# Reshaping a helical minibinder against an HxlR-type protein

A methionine on one of the target's helices lay at the heart of this site, reached by two of the starting binder's three helices and surrounded by nonpolar and charged neighbours. The target was an HTH hxlR-type domain-containing protein from Candidatus Marsarchaeota group 2. Every structure and outcome here was a computer prediction, and none came from an assay.

Target sequence: MEPNLRISKTVFSKWSIEILVVLYTYKSARFSEIQRVLPQLSSRILSLKLKSLERIGLIKRVVSRTRPPSTRYQLTDEGLIIVKMGDPVFLYLGLTKHFYHNILSTHPTEA

Starting binder, 69 residues: PNEEQKAILERLFKKHSPGEVEAFVDNFAREALAMAEDEADDPELREAIRELRDNFDFMRDYIRERMAQ

That methionine was the target's Met85. All substitutions were made in the binder, and the contact partners named for them belong to the target.

## Round 1: Ala29Gly and Glu44Gly

The binder's Ala29, in helix 2, grazed the target's Met85, while Glu44, in helix 3, lay against Tyr92. According to the structural model, replacing both with glycine increased binding, and this variant became the current lead. Gly29 still grazed Met85, and Gly44 kept only slight contact with Tyr92, so the contacts did not explain the gain.

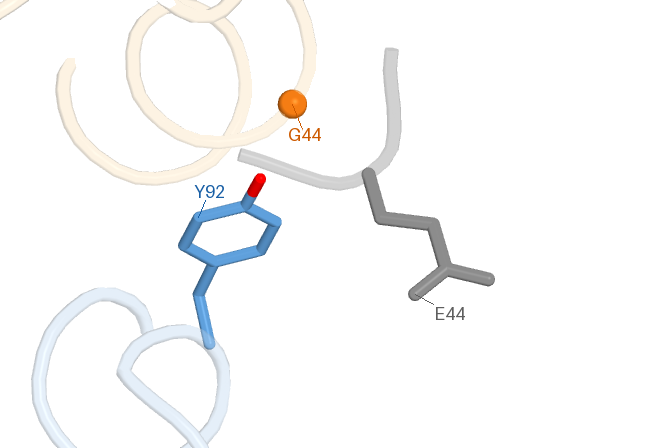
Glu44Gly beside the target's Tyr92, with the old side chain gray, the new one orange and target residues blue. Dashes in these pictures mark polar contacts in a single prediction; the text follows the consensus of the predictions, so the two can differ.

## Round 2: Ile8Arg, Phe28Gln and Gly44Met

Ile8, in helix 1, rested on the target's Asp77, Leu80 and Ile81. Phe28, in helix 2, nestled among Ser8, Val11, Phe12, Ile82 and Met85, and Gly44 brushed Tyr92. The variant was predicted to be a far worse binder than the current lead and could not be placed reliably. Putting polar groups into two largely greasy sites was a plausible cause.

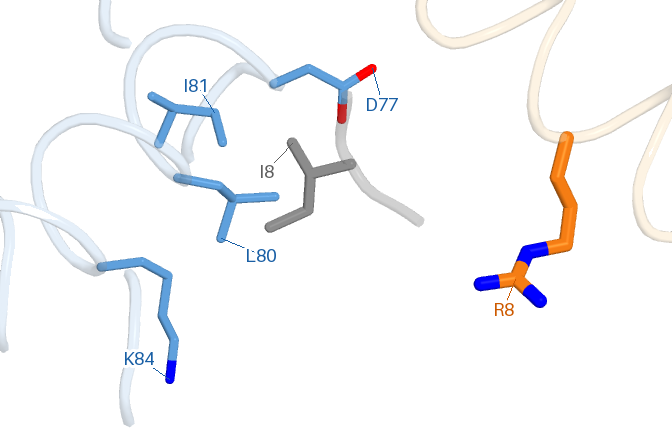
Ile8Arg laid onto the earlier design's pose, near the target's Asp77, Leu80, Ile81 and Lys84.

## Round 3: Leu45Gln and Ala48Ser

In helix 3, Leu45 touched the target's Tyr92, and Ala48 sat on Pro88 and Val89. For this variant, predicted binding deteriorated sharply. Gln45 still reached Tyr92, but Ser48 only skimmed the surface, and the binder's Asp42 no longer lay against Tyr92. This nonpolar patch probably offered little to repay polar groups for shedding their water.

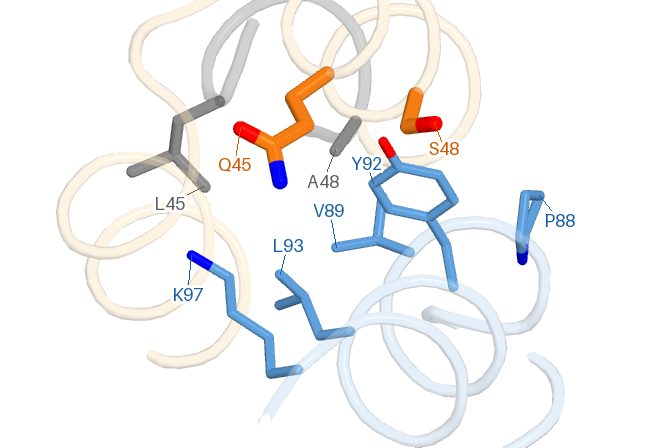
Ala48Ser and Leu45Gln near the target's Pro88, Val89, Tyr92 and Leu93.

## Round 4: Lys15Tyr and Leu52Ile

Lys15, in helix 1, formed a salt bridge with the target's Asp77, and Leu52, in helix 3, covered Met85, Gly86 and Val89. When both substitutions were introduced into the current lead, expected binding declined steeply. The model found no dependable binding position. Tyrosine lacked the charge for that bridge, and isoleucine, branching nearer the backbone, may have fitted poorly; either could have mattered.

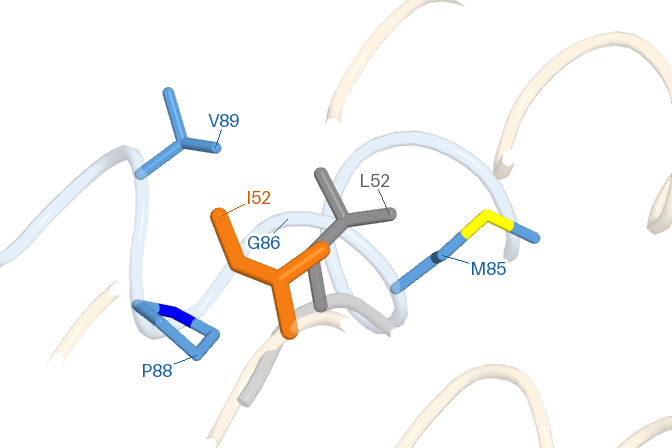
Leu52Ile beside the target's Met85, Gly86, Pro88 and Val89.

## Round 5: Glu31Leu and Asn55Leu

Glu31, in helix 2, hydrogen-bonded to the target's Ser8. Asn55, in helix 3, hydrogen-bonded to the backbone of Lys84 and Met85. The computed call was much worse, with the binder's placement uncertain. Leucine's side chain cannot form hydrogen bonds, so the variant probably forfeited polar anchors on two helices at once.

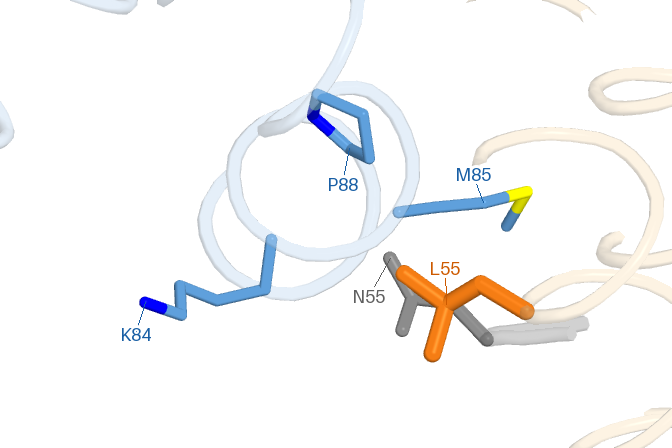
Asn55Leu beside the target's Lys84, Met85 and Pro88.

## Round 6: Lys15Glu and Glu31Asp

Here the binder's Lys15, paired with the target's Asp77, had its charge reversed, and Glu31, bonded to Ser8, was shortened. In the structural model, this greatly decreased binding. Asp31 kept the hydrogen bond, whereas Glu15 made no lasting contact. That made an acid facing the target's acidic Asp77 and Glu78 the likelier culprit, although the binder's Phe28 also lost touch with Ser8.

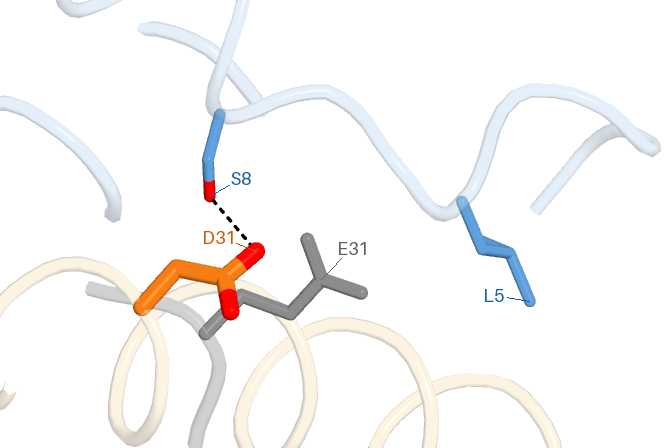
Glu31Asp near the target's Leu5 and Ser8.

## Round 7: Phe24Arg and Asp42His

Phe24, in helix 2, contacted the target's Met1, Ile7, Leu58, Glu78 and Ile82. Asp42, in a loop, hydrogen-bonded to Tyr92. Against this target, the variant was modelled as a far poorer binder than the current lead. His42 preserved the bond, but Arg24 retained only Ile7 and Glu78. A flexible, charged chain was probably a poor replacement for a ring in these mostly nonpolar surroundings.

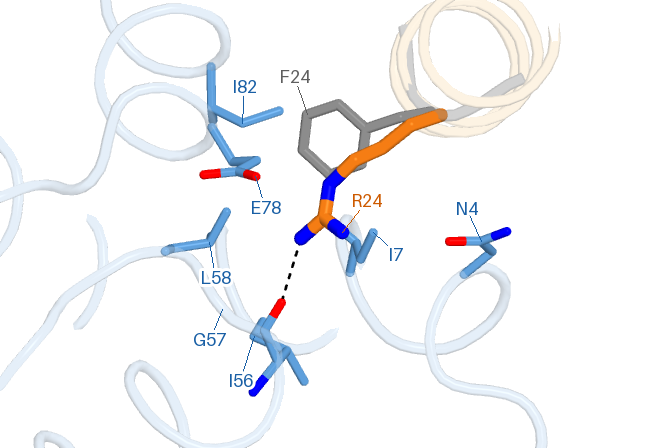
Phe24Arg with the target's Asn4, Ile7, Leu58, Glu78 and Ile82.

## Round 8: Phe24Pro and Glu31Leu

This round again replaced the binder's Phe24, lying against the target's Ile7 and Ile82, and Glu31, the partner of Ser8. For this variant, binding was expected to deteriorate badly. Pro24 merely brushed Asn4, while Leu31 touched Ser8 and Phe12 without a hydrogen bond. Losing the ring's contacts probably hurt again, and proline may also have strained helix 2.

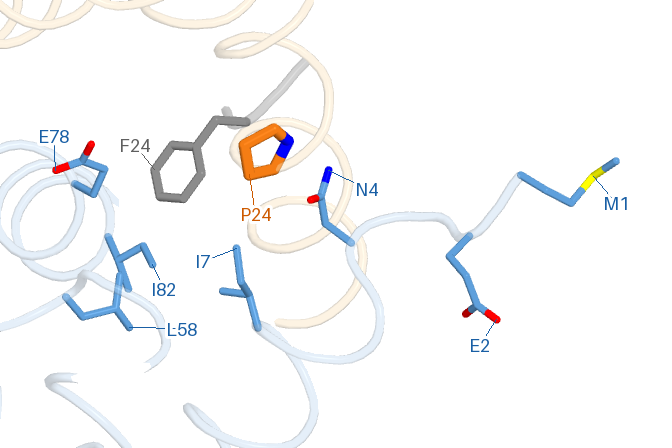
Phe24Pro near the target's Met1, Asn4, Ile7, Glu78 and Ile82.

## Round 9: Glu4Leu and Phe28Tyr

Glu4, in helix 1, made a salt bridge with the target's Lys84 and a hydrogen bond with its Tyr24. The binder's Phe28 occupied the pocket lined by Val11, Phe12, Ile82 and Met85. With both substitutions in the current lead, predicted binding fell heavily, and no trustworthy arrangement emerged. Leucine could make neither of glutamate's polar interactions, and tyrosine's hydroxyl may have been unwelcome in the pocket.

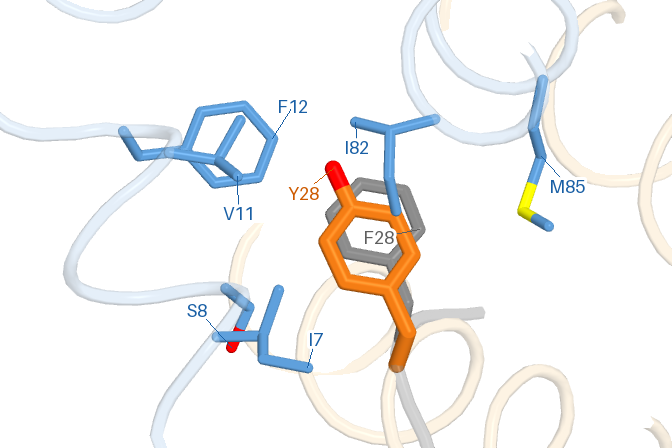
Phe28Tyr laid onto the earlier design's pose, among the target's Ile7, Val11, Phe12, Ile82 and Met85.

## Round 10: Glu20Gln and Phe28Lys

Glu20, in helix 2, only grazed the target's Met1, while Phe28 filled its pocket beside Met85. The predicted verdict was far worse. Gln20 had no stable partner, Lys28 kept only Ile82, and the binder's Phe56 lost Met85. A few contacts appeared further along helix 2, but apparently could not make up for a charge replacing the pocket's ring.

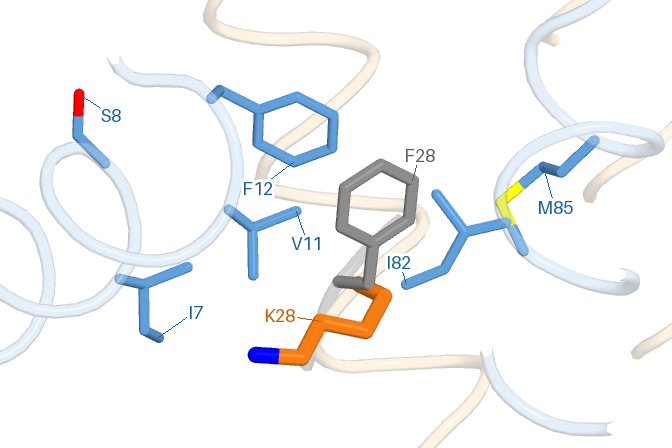
Phe28Lys among the target's Val11, Phe12, Ile82 and Met85.

## Round 11: His16Tyr and Leu45Met

His16, in the loop after helix 1, touched the target's Met1 and hydrogen-bonded to Glu78. Leu45 reached only Tyr92. According to the model, the pair increased binding, and it became the current lead. Tyr16 kept the hydrogen bond and also lay against Glu78, while Met45 spread across Val89, Tyr92 and Leu93. The binder's Lys15 switched its salt bridge from Asp77 to Glu78. Unlike the earlier glutamine, methionine offered nonpolar length, which may have helped, though neither substitution was tested alone.

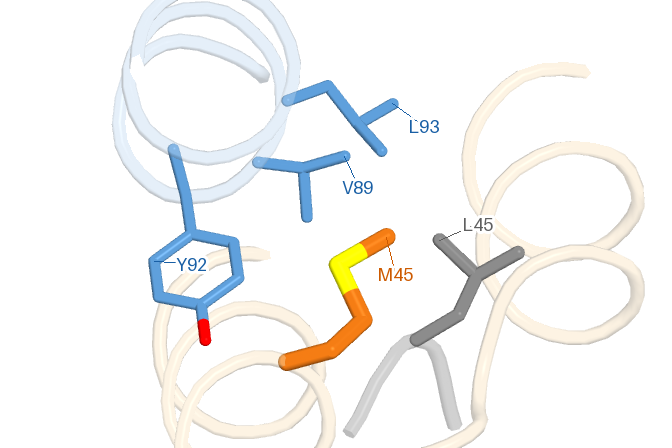
Leu45Met beside the target's Val89, Tyr92 and Leu93.

## Round 12: Ala23Arg, Asn27Thr and Ala36Tyr

All three positions lay in helix 2: Ala23 touched the target's Pro3, Asn27 grazed it, and Ala36 touched Val89. The variant was a better predicted binder and took over as the current lead. Arg23 and Thr27 made only glancing contacts, but Tyr36 reached Phe12, Val89, Phe90 and Leu93. A large ring covering hydrophobic surface beyond alanine's reach was the most plausible explanation, although it was not isolated.

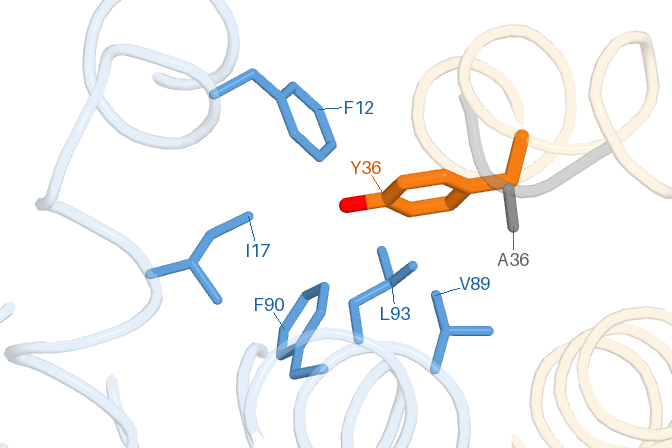
Ala36Tyr with the target's Phe12, Ile17, Val89, Phe90 and Leu93.

## Round 13: Glu47Ala and Glu65Ala

Neither of these helix 3 glutamates had a consistent partner on the target. For the double variant, modelled binding stayed about the same, and the current lead was kept. The alanines made no lasting contact either, as expected of positions outside the interface.

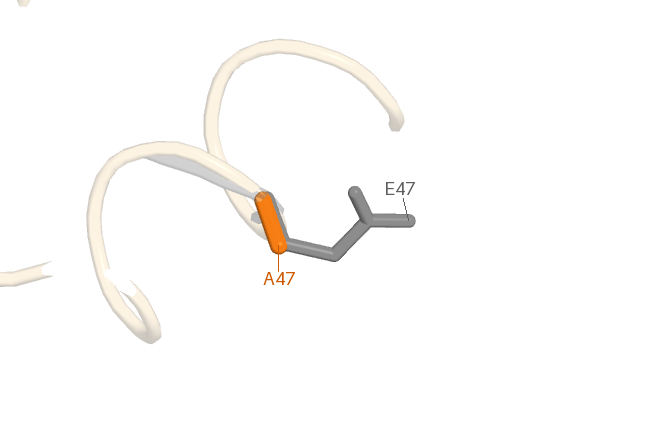
Glu47Ala, with no target residue close enough to be drawn.

## Round 14: Phe28Ile and Met59Leu

Phe28 now touched the target's Ile7, Val11, Phe12, Ile82, Met85 and Phe90. Met59, in helix 3, lay on Ile81, Lys84 and Met85. When these substitutions were introduced, predicted binding held roughly steady, so they were not carried forward. Ile28 kept most of the pocket, and Leu59 kept Ile81 and Met85. Set against the glutamine, tyrosine and lysine variants, this suggested that position 28 needed nonpolar bulk more than an aromatic ring.

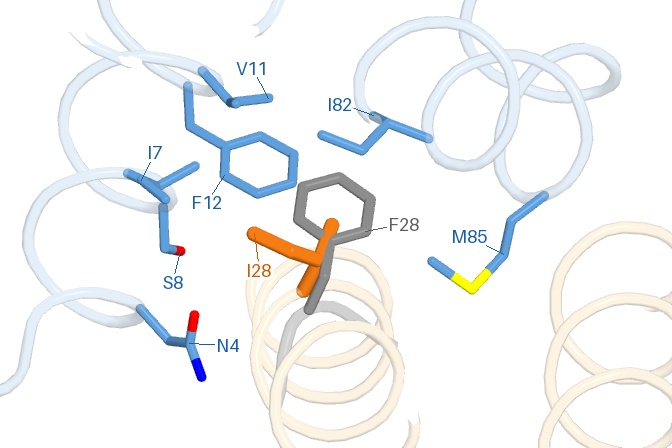
Phe28Ile among the target's Ile7, Ser8, Phe12, Ile82 and Met85.

## Round 15: Met35Gln and Tyr36Glu

In helix 2, Met35 leaned on the target's Phe12, and Tyr36 covered Phe12, Val89, Phe90 and Leu93. The model's call was much worse. Gln35 only brushed Lys9, Glu36 had no stable contact, and the binder's Phe28 lost Met85 and Phe90. Making both side chains polar probably released this end of the helix from the hydrophobic patch.

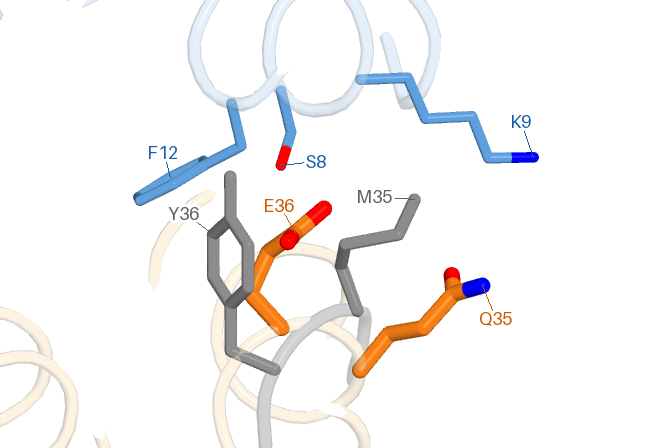
Tyr36Glu and Met35Gln, with the old binder laid onto the new pose, near the target's Ser8, Lys9 and Phe12.

## Round 16: Glu20Ser and Ala48Pro

Glu20 now lay against the target's Pro3 and Glu2, placing two negative charges close together. Ala48 touched Pro88, Val89 and Tyr92. According to the structural model, the substitutions increased binding, giving a new current lead. Ser20 only skimmed the target's first three residues, and the binder's Arg23 gained a salt bridge with Glu2. Pro48 kept alanine's partners. Trading repulsion for attraction was a likely reason, though proline, compact and nonpolar, may have contributed.

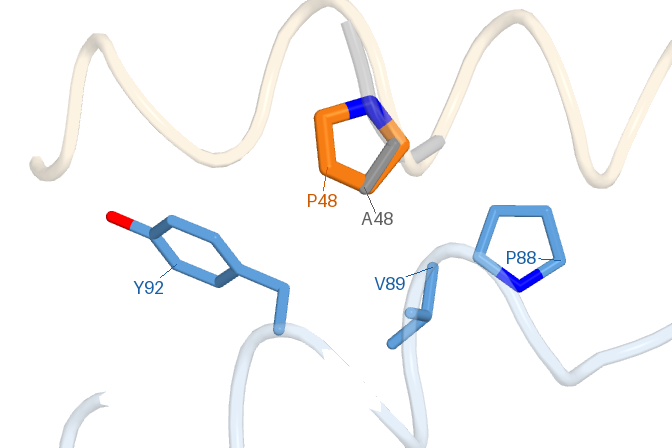
Ala48Pro beside the target's Pro88, Val89 and Tyr92.

## Round 17: Leu12Met and Asp42Phe

The binder's Leu12, in helix 1, rested on the target's Asp77, Glu78 and Ile81, while Asp42 still hydrogen-bonded to Tyr92. The variant was predicted to be about as good a binder as the current lead, which stayed in place. Met12 kept the same partners, whereas Phe42 made no lasting contact, suggesting that the bond to Tyr92 was dispensable.

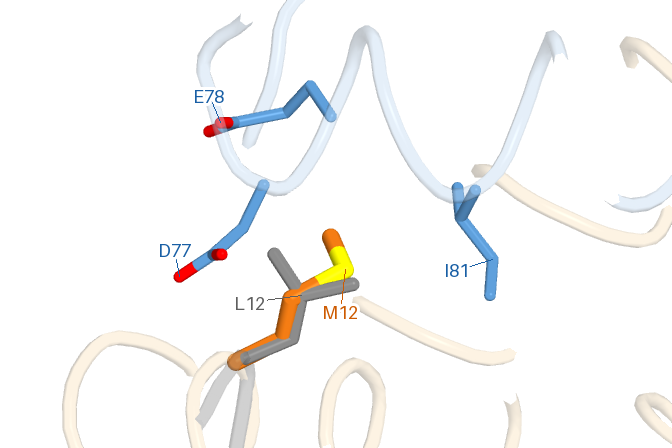
Leu12Met beside the target's Asp77, Glu78 and Ile81.

## What the predictions favored

The best design came from round 16 and carried His16Tyr, Glu20Ser, Ala23Arg, Asn27Thr, Ala29Gly, Ala36Tyr, Glu44Gly, Leu45Met and Ala48Pro. It was predicted to bind far better than the start, with a confidently modelled interface.

Final sequence: PNEEQKAILERLFKKYSPGSVERFVDTFGREALAMYEDEADDPGMREPIRELRDNFDFMRDYIRERMAQ

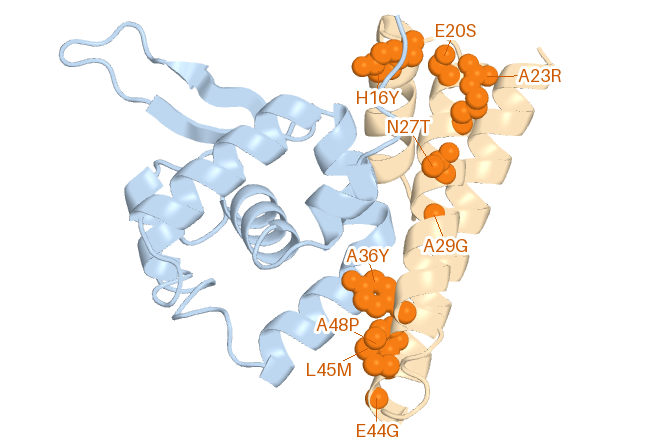
The final complex, with the target pale blue, the binder pale orange and side chains that differ from the start as orange spheres.

Because substitutions always came in groups, each position's role remained an inference. The predictions favored a broad hydrophobic core: binder Phe24 against the target's Ile7 and Ile82, phenylalanine or isoleucine at 28 beside Phe12 and Met85, and Met35 and Tyr36 over the Phe12 patch. They also favored nonpolar side chains at binder positions 8 and 12 around the target's Ile81, at 45 and 48 along Pro88 to Leu93, and at 52 and 59 over Met85.

At the rim, they favored matched polar partners: binder Glu4 with the target's Lys84, Lys15 with Asp77 or Glu78, Tyr16 with Glu78, Arg23 with Glu2, Glu31 with Ser8, and Asn55 with the backbone of Lys84 and Met85. Binder positions 42, 47 and 65 appeared permissive. The changes to avoid, by these predictions, were polar or charged replacements in the core, proline at 24, leucines in place of hydrogen-bonding residues, and acids facing the target's Glu2, Asp77 or Glu78.